Side-chain requirements of a minibinder against a bacterial PIN domain-containing protein

A histidine on a loop between a helix and a strand is the most distinctive residue of the site considered here. Just before it in the chain, a phenylalanine and a leucine offer a small hydrophobic patch amid largely polar surroundings. The target is a bacterial PIN domain-containing protein, and its partner is a helical minibinder of 64 residues.

Target sequence: MKVLLDTHALLWLISDDDRLSENAKLIFLNHGNRLFFSVASLWEICIKKSLEKIALKNGWLRTIQAEMEANTIQWLPIETAHCAELAELPFHHRDPFDRMLVAQAIVEDMQLLSRDSRLSDYAIERVW

Starting binder sequence: MLSYEEILEEALDVFKSSLEKNGDPEEAFEALKKFVSENASGYDEEFFRSRARWLARQYLRKLA

Folding the sequences together gives this model.
Amino acid sequence: MKVLLDTHALLWLISDDDRLSENAKLIFLNHGNRLFFSVASLWEICIKKSLEKIALKNGWLRTIQAEMEANTIQWLPIETAHCAELAELPFHHRDPFDRMLVAQAIVEDMQLLSRDSRLSDYAIERVW
Amino acid sequence: MLSYEEILEEALDVFKSSLEKNGDPEEAFEALKKFVSENASGYDEEFFRSRARWLARQYLRKLA
Repeated sequence: MKVLLDTHALLWLISDDDRLSENAKLIFLNHGNRLFFSVASLWEICIKKSLEKIALKNGWLRTIQAEMEANTIQWLPIETAHCAELAELPFHHRDPFDRMLVAQAIVEDMQLLSRDSRLSDYAIERVW
Repeated sequence: MLSYEEILEEALDVFKSSLEKNGDPEEAFEALKKFVSENASGYDEEFFRSRARWLARQYLRKLA
């Protein structure tokens, strides 16, 4: 399956954080899965860093990129088709980063790996 | 031939056994890498090396 990681899922995975669910670990360990991390999630991290809502060590982007490469996690760029799909989404909640991930998951036919149960309100397969 | 799950389980067991014998995590990681290269040849080797390494890090963290 193609699986899109949200921001927390990626960060907990690469930091060995216990908040990563057992099912998320099984998905990560499954050779049949292709894992993706969105540029939209990188943008979210950048916004939170600039607002001082998250503490990041020097070289944090290089660390994320190195861990993604080491763990065969591919970048998913934002494409115009993703933006078009986002415009058609029902408004179940307001987080623009979550809405972009949902749109990308729909367009790319991906499962969305996210702890946030509110994303199950969309027409996607959320796994956690 | 080992299944995907068996490769990861066995790689972790190799890591644990080496760590118990020598107490040296670096030697245990080398043993793990050797096992993976011998049992997961071809283009899948990078996947199994990364996942076995991740499992070994989880194990080390539980010992701390």

The binder initially lays its third helix across target His31, Phe28 and Leu29 and on towards Asp16. Each candidate makes one edit to the template, meaning the best design so far. All structures are computed, and the effect of each edit is inferred from the predicted interface rather than measured.

(1) With valine in place of Arg51, in the binder's third helix, predicted binding suffers greatly. The arginine hydrogen-bonds to the backbone of target Phe28 and Asn71 and rests against Phe28 and Leu29. Valine is short and has no side-chain donor, which may explain why the candidate cannot be reliably placed on the target.

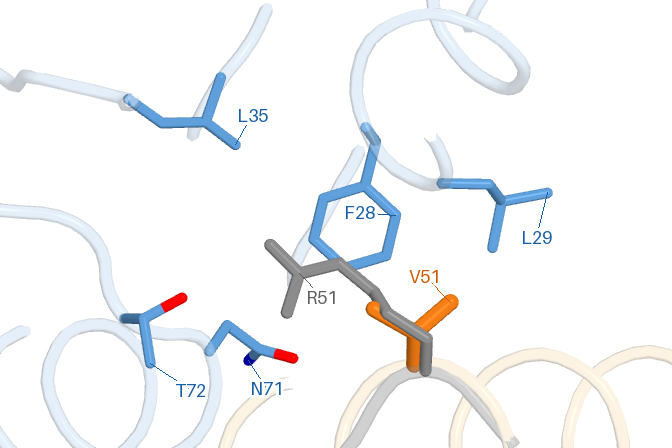
Valine (orange) in place of binder Arg51 (gray), overlaid on the template's pose, with target Phe28, Leu29, Leu35, Asn71 and Thr72 in blue. Throughout, dashed lines are the polar contacts of just the one model drawn; the text follows the consensus of the predictions, so the two can differ.

(2) The variant with glutamine in place of Lys34 roughly keeps its predicted affinity. Neither side chain makes lasting contact with the target from this position in the second helix, so the charge there seems to matter little. The template retains lysine.

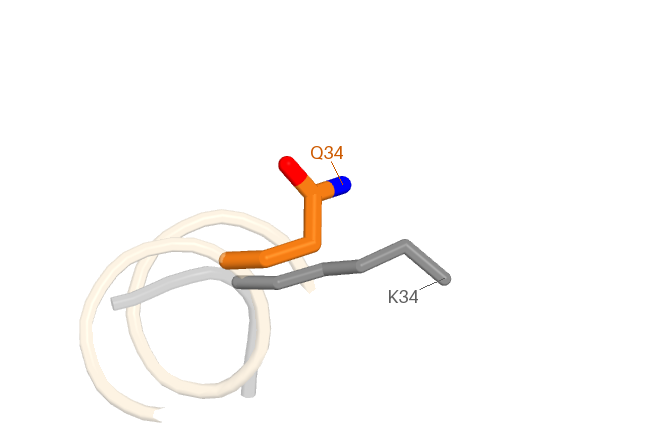
Glutamine in place of binder Lys34, with no target residue near enough to draw.

(3) For alanine in place of Phe47, the computed binding outlook is strongly negative. The ring extends from the third helix to lie against target Asn30 and His31. A methyl group probably covers too little of that loop, and no dependable complex emerges.

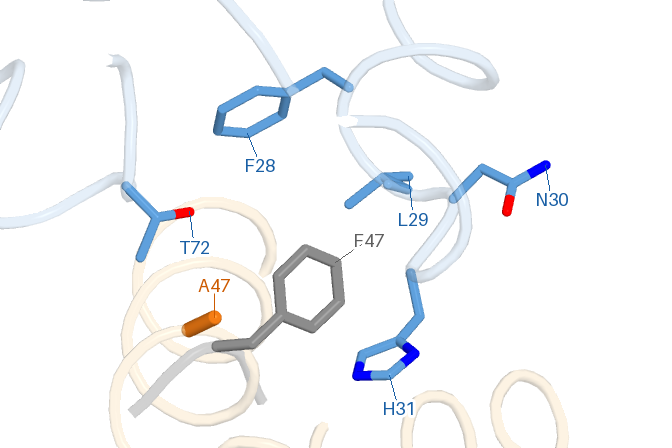
Alanine in place of binder Phe47, overlaid on the template's pose, with target Phe28 to His31 and Thr72.

(4) The form with proline in place of Phe47 is predicted to grip the target far less tightly. Again the aromatic contact with target Asn30 and His31 is removed, and the binder's position becomes uncertain. Proline, lacking a backbone amide hydrogen, may also disturb the helix.

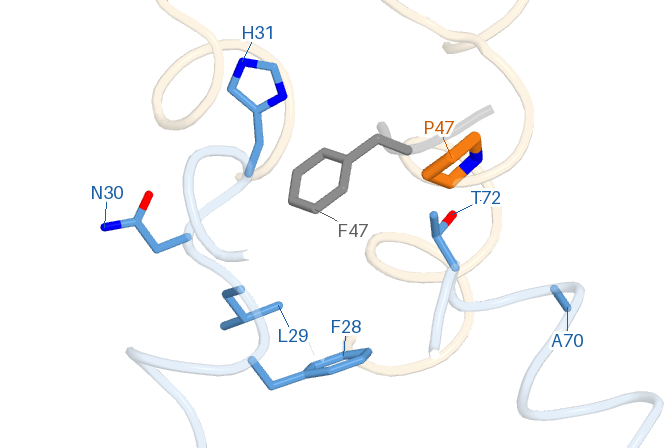
Proline in place of binder Phe47, with target Phe28 to His31, Ala70 and Thr72.

(5) With histidine in place of Asp44, modelled binding is essentially unaffected. The aspartate, early in the third helix, touches target His31 and hydrogen-bonds to it, whereas the new histidine only grazes it. That bond appears dispensable in this template, which stays unchanged.

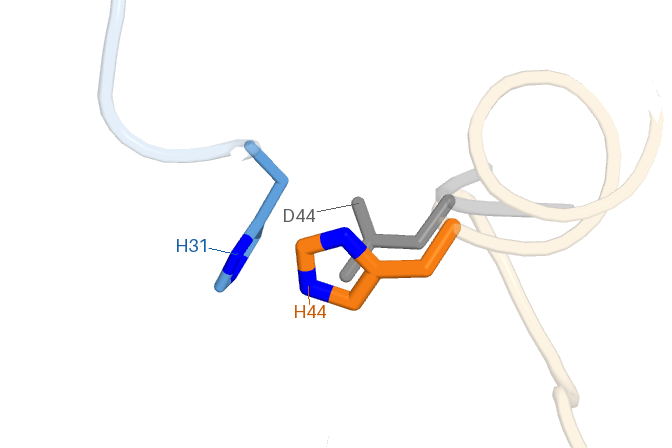
Histidine in place of binder Asp44, with target His31.

(6) The variant with glutamine in place of Tyr4 gains predicted affinity and becomes the template. The tyrosine, in the first helix, leans on target His31. Glutamine scarcely reaches that residue, and binder Asp44 loses its hydrogen bond to it as well. These thinner contacts do not explain the gain.

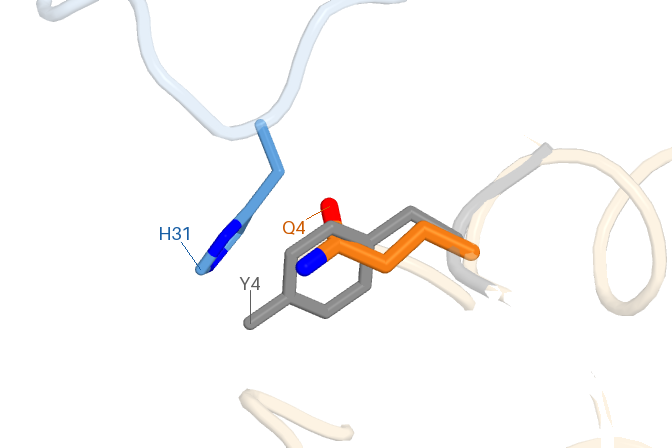
Glutamine in place of binder Tyr4, with target His31.

(7) For tyrosine in place of Arg57, the outlook is for much weaker predicted binding. From the third helix, the arginine forms salt bridges with target Asp16 and Glu67 and a hydrogen bond to the backbone of Ile14. The candidate has no convincing bound arrangement, plausibly because a neutral ring cannot complement this acidic patch.

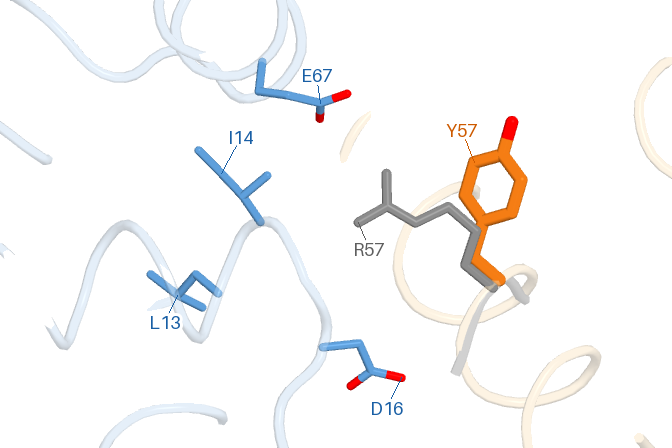
Tyrosine in place of binder Arg57, with target Leu13, Ile14, Asp16 and Glu67.

(8) The form with tyrosine in place of Leu8 is expected to grip more tightly, and the edit is carried forward. The leucine, in the first helix, only brushes target Leu29, while tyrosine settles against it and hydrogen-bonds to its backbone. Longer reach and a polar tip probably account for this. Binder Gln4 also gains contact with target Asn30 and a hydrogen bond to the His31 backbone, although binder Asp44 no longer rests on His31.

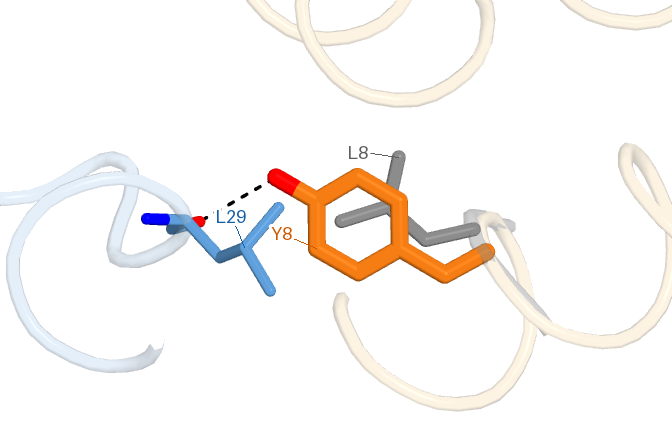
Tyrosine in place of binder Leu8, with target Leu29.

(9) With phenylalanine in place of Trp54, predicted binding improves greatly, and the edit joins Gln4 and Tyr8 in the template. The tryptophan, in the third helix, hydrogen-bonds to the backbone of target Leu13 and contacts Leu13, Leu20, Lys25 and Phe28. Phenylalanine keeps only Lys25 and Phe28, but binder Tyr43 now meets target Thr72, and binder Ser50 hydrogen-bonds to target Asn71. The smaller ring may let the helix seat better along its length.

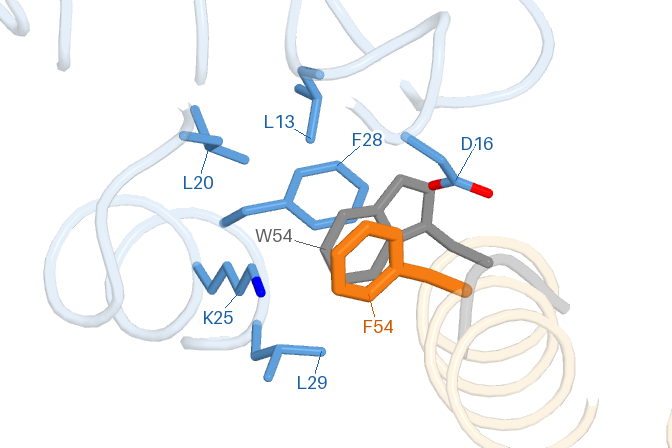
Phenylalanine in place of binder Trp54, with target Leu13, Asp16, Leu20, Lys25, Phe28 and Leu29.

(10) The variant with isoleucine in place of Arg51 loses much of its predicted affinity. In this template the arginine bonds to target Thr72 as well as the backbone of Phe28 and Asn71. Isoleucine could in principle suit target Phe28 and Leu29, yet the complex is left ill-defined, suggesting that hydrophobic bulk cannot replace those hydrogen bonds.

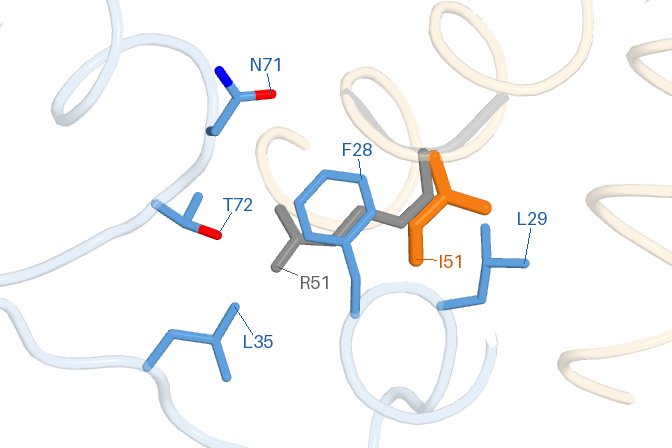
Isoleucine in place of binder Arg51, overlaid on the template's pose, with target Phe28, Leu29, Leu35, Asn71 and Thr72.

(11) For valine in place of Asp44, the modelled binding outlook is sharply negative. The aspartate has by now regained its hydrogen bond to target His31, whereas valine makes no persistent contact, and binder Phe54 shifts from target Lys25 to Leu13. Since histidine is tolerated here in an earlier template, the lost bond may not be the whole cause. A nonpolar, beta-branched residue may also sit poorly near the start of the helix.

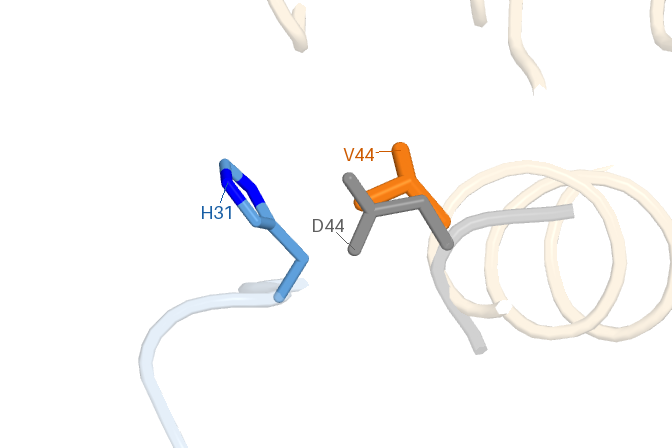
Valine in place of binder Asp44, with target His31.

(12) The form with glutamate in place of Tyr43 is predicted to hold the target much more loosely. The tyrosine, early in the third helix, hydrogen-bonds to target Arg34 and lies against Arg34 and Thr72. Glutamate engages neither, despite a charge that complements arginine, so the ring's shape and reach seem to matter. New contacts from binder Asp44 to target His31 and binder Phe54 to target Leu13 do not compensate.

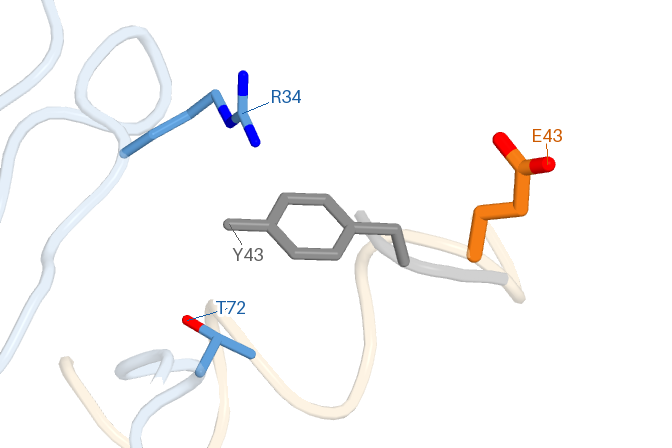
Glutamate in place of binder Tyr43, with target Arg34 and Thr72.

(13) With asparagine in place of Arg51, computed binding suffers severely, and no trustworthy placement is found. Asparagine can donate hydrogen bonds but is probably too short to span target Phe28, Asn71 and Thr72. Taken with valine and isoleucine, it suggests that this position needs length and donors together.

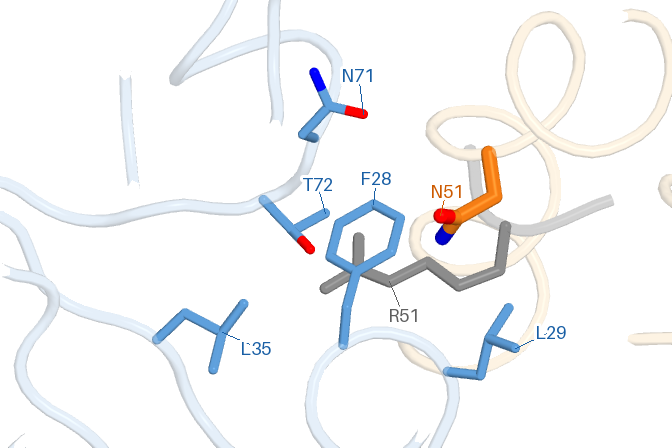
Asparagine in place of binder Arg51, overlaid on the template's pose, with target Phe28, Leu29, Leu35, Asn71 and Thr72.

(14) The variant with aspartate in place of Phe47 loses a great deal of predicted affinity. The template's ring covers target Leu29, Asn30 and His31, and with a small carboxylate there the binding mode is unresolved. As with alanine and proline, loss of the broad aromatic surface is the likely cause.

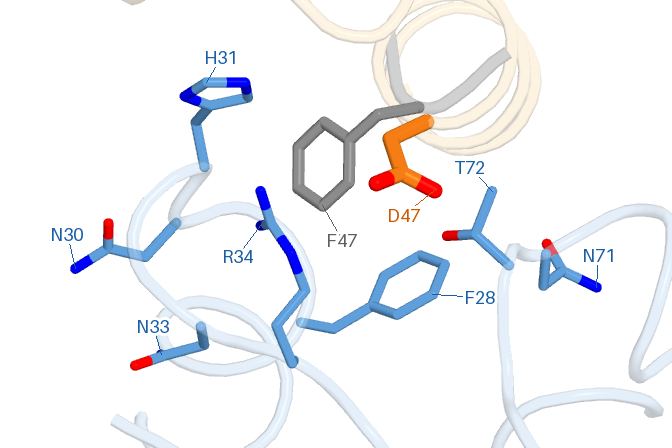
Aspartate in place of binder Phe47, overlaid on the template's pose, with target residues including Phe28, Asn30, His31 and Arg34.

(15) For proline in place of Glu46, the predicted binding outlook is very unfavourable. The glutamate merely skims target Thr72, and proline skims Ala70 and Thr72. Binder Tyr43 loses its contact with Thr72, while binder Asp44 comes to rest on target His31. With so little direct contact at stake, distortion of the third helix is a plausible explanation.

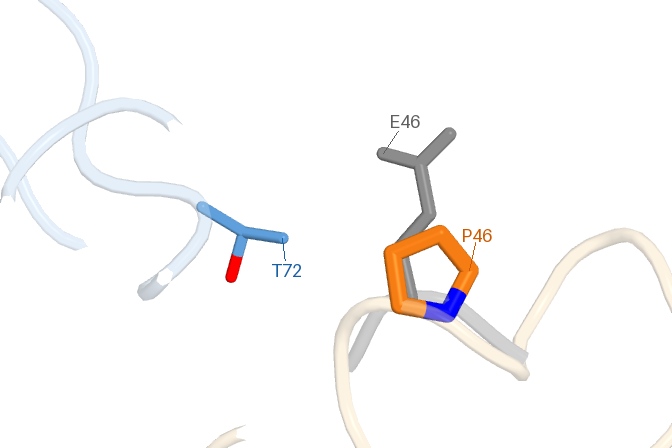
Proline in place of binder Glu46, with target Thr72.

(16) The form with alanine in place of Ser41 is expected to grip far less tightly. Neither residue holds a contact with the target from this loop before the third helix. Nevertheless, binder Tyr43 parts from target Thr72 and binder Asp44 loses its bond to target His31, while binder Ser50 and Phe54 pick up the target's Ala70 backbone and Leu13, respectively. The serine hydroxyl may help position the start of the helix, though the contacts do not establish this.

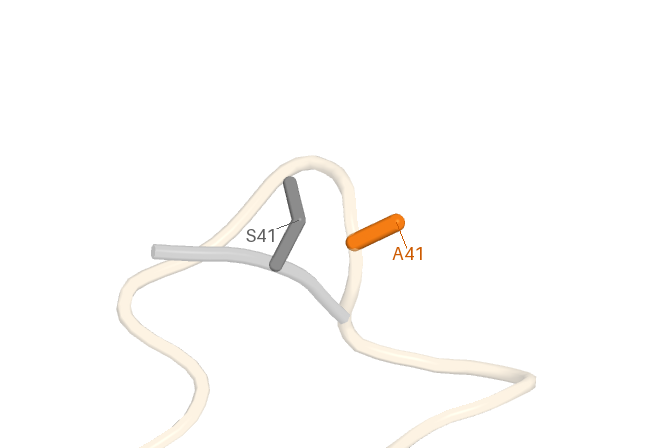
Alanine in place of binder Ser41, with the template overlaid on the new pose and no target residue near enough to draw.

(17) With asparagine in place of Tyr43, predicted binding suffers heavily. The side chain's contacts with target Arg34 and Thr72 disappear, and a new hydrogen bond from binder Ser50 to the backbone of target Ala70 does not make up for them. As with glutamate, a smaller polar group appears unable to stand in for the phenol ring.

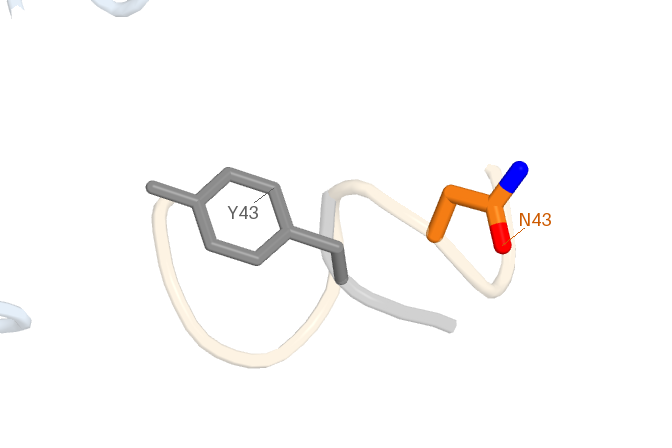
Asparagine in place of binder Tyr43, with the template overlaid on the new pose and no target residue near enough to draw.

The best design is candidate 9, which carries glutamine in place of Tyr4, tyrosine in place of Leu8 and phenylalanine in place of Trp54. Its interface is modelled with confidence, and its predicted binding is far better than that of the starting binder.

Final binder sequence: MLSQEEIYEEALDVFKSSLEKNGDPEEAFEALKKFVSENASGYDEEFFRSRARFLARQYLRKLA

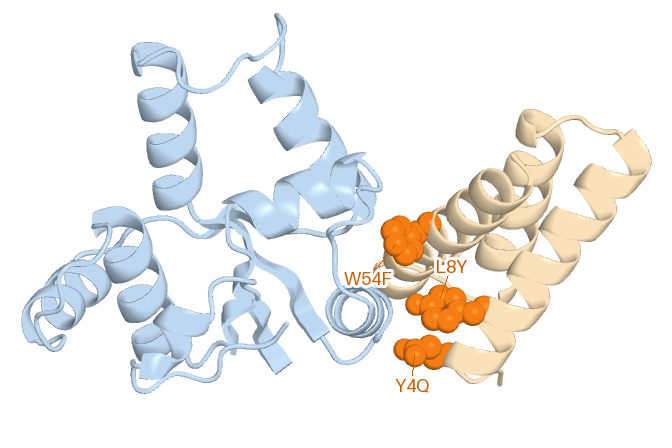
The final complex, with the target in pale blue, the binder in pale orange and the side chains that differ from the start as orange spheres.

Against this target, the predictions favour an interface carried by the binder's third helix. They call for arginine at position 51, reaching the backbone of target Phe28 and Asn71, and arginine at 57, facing target Asp16. They also favour aromatic rings: tyrosine at 43 against target Arg34 and Thr72, phenylalanine at 47 over target Leu29 to His31, and phenylalanine rather than tryptophan at 54 beside target Lys25 and Phe28. In the first helix, glutamine at 4 and tyrosine at 8 are preferred, and together they bond to the target backbone at His31 and Leu29. The predictions disfavour shorter side chains at binder positions 43, 47 and 51, tyrosine at 57, valine at 44, proline at 46 or 47, and alanine in place of Ser41, even though that serine makes no lasting contact with the target.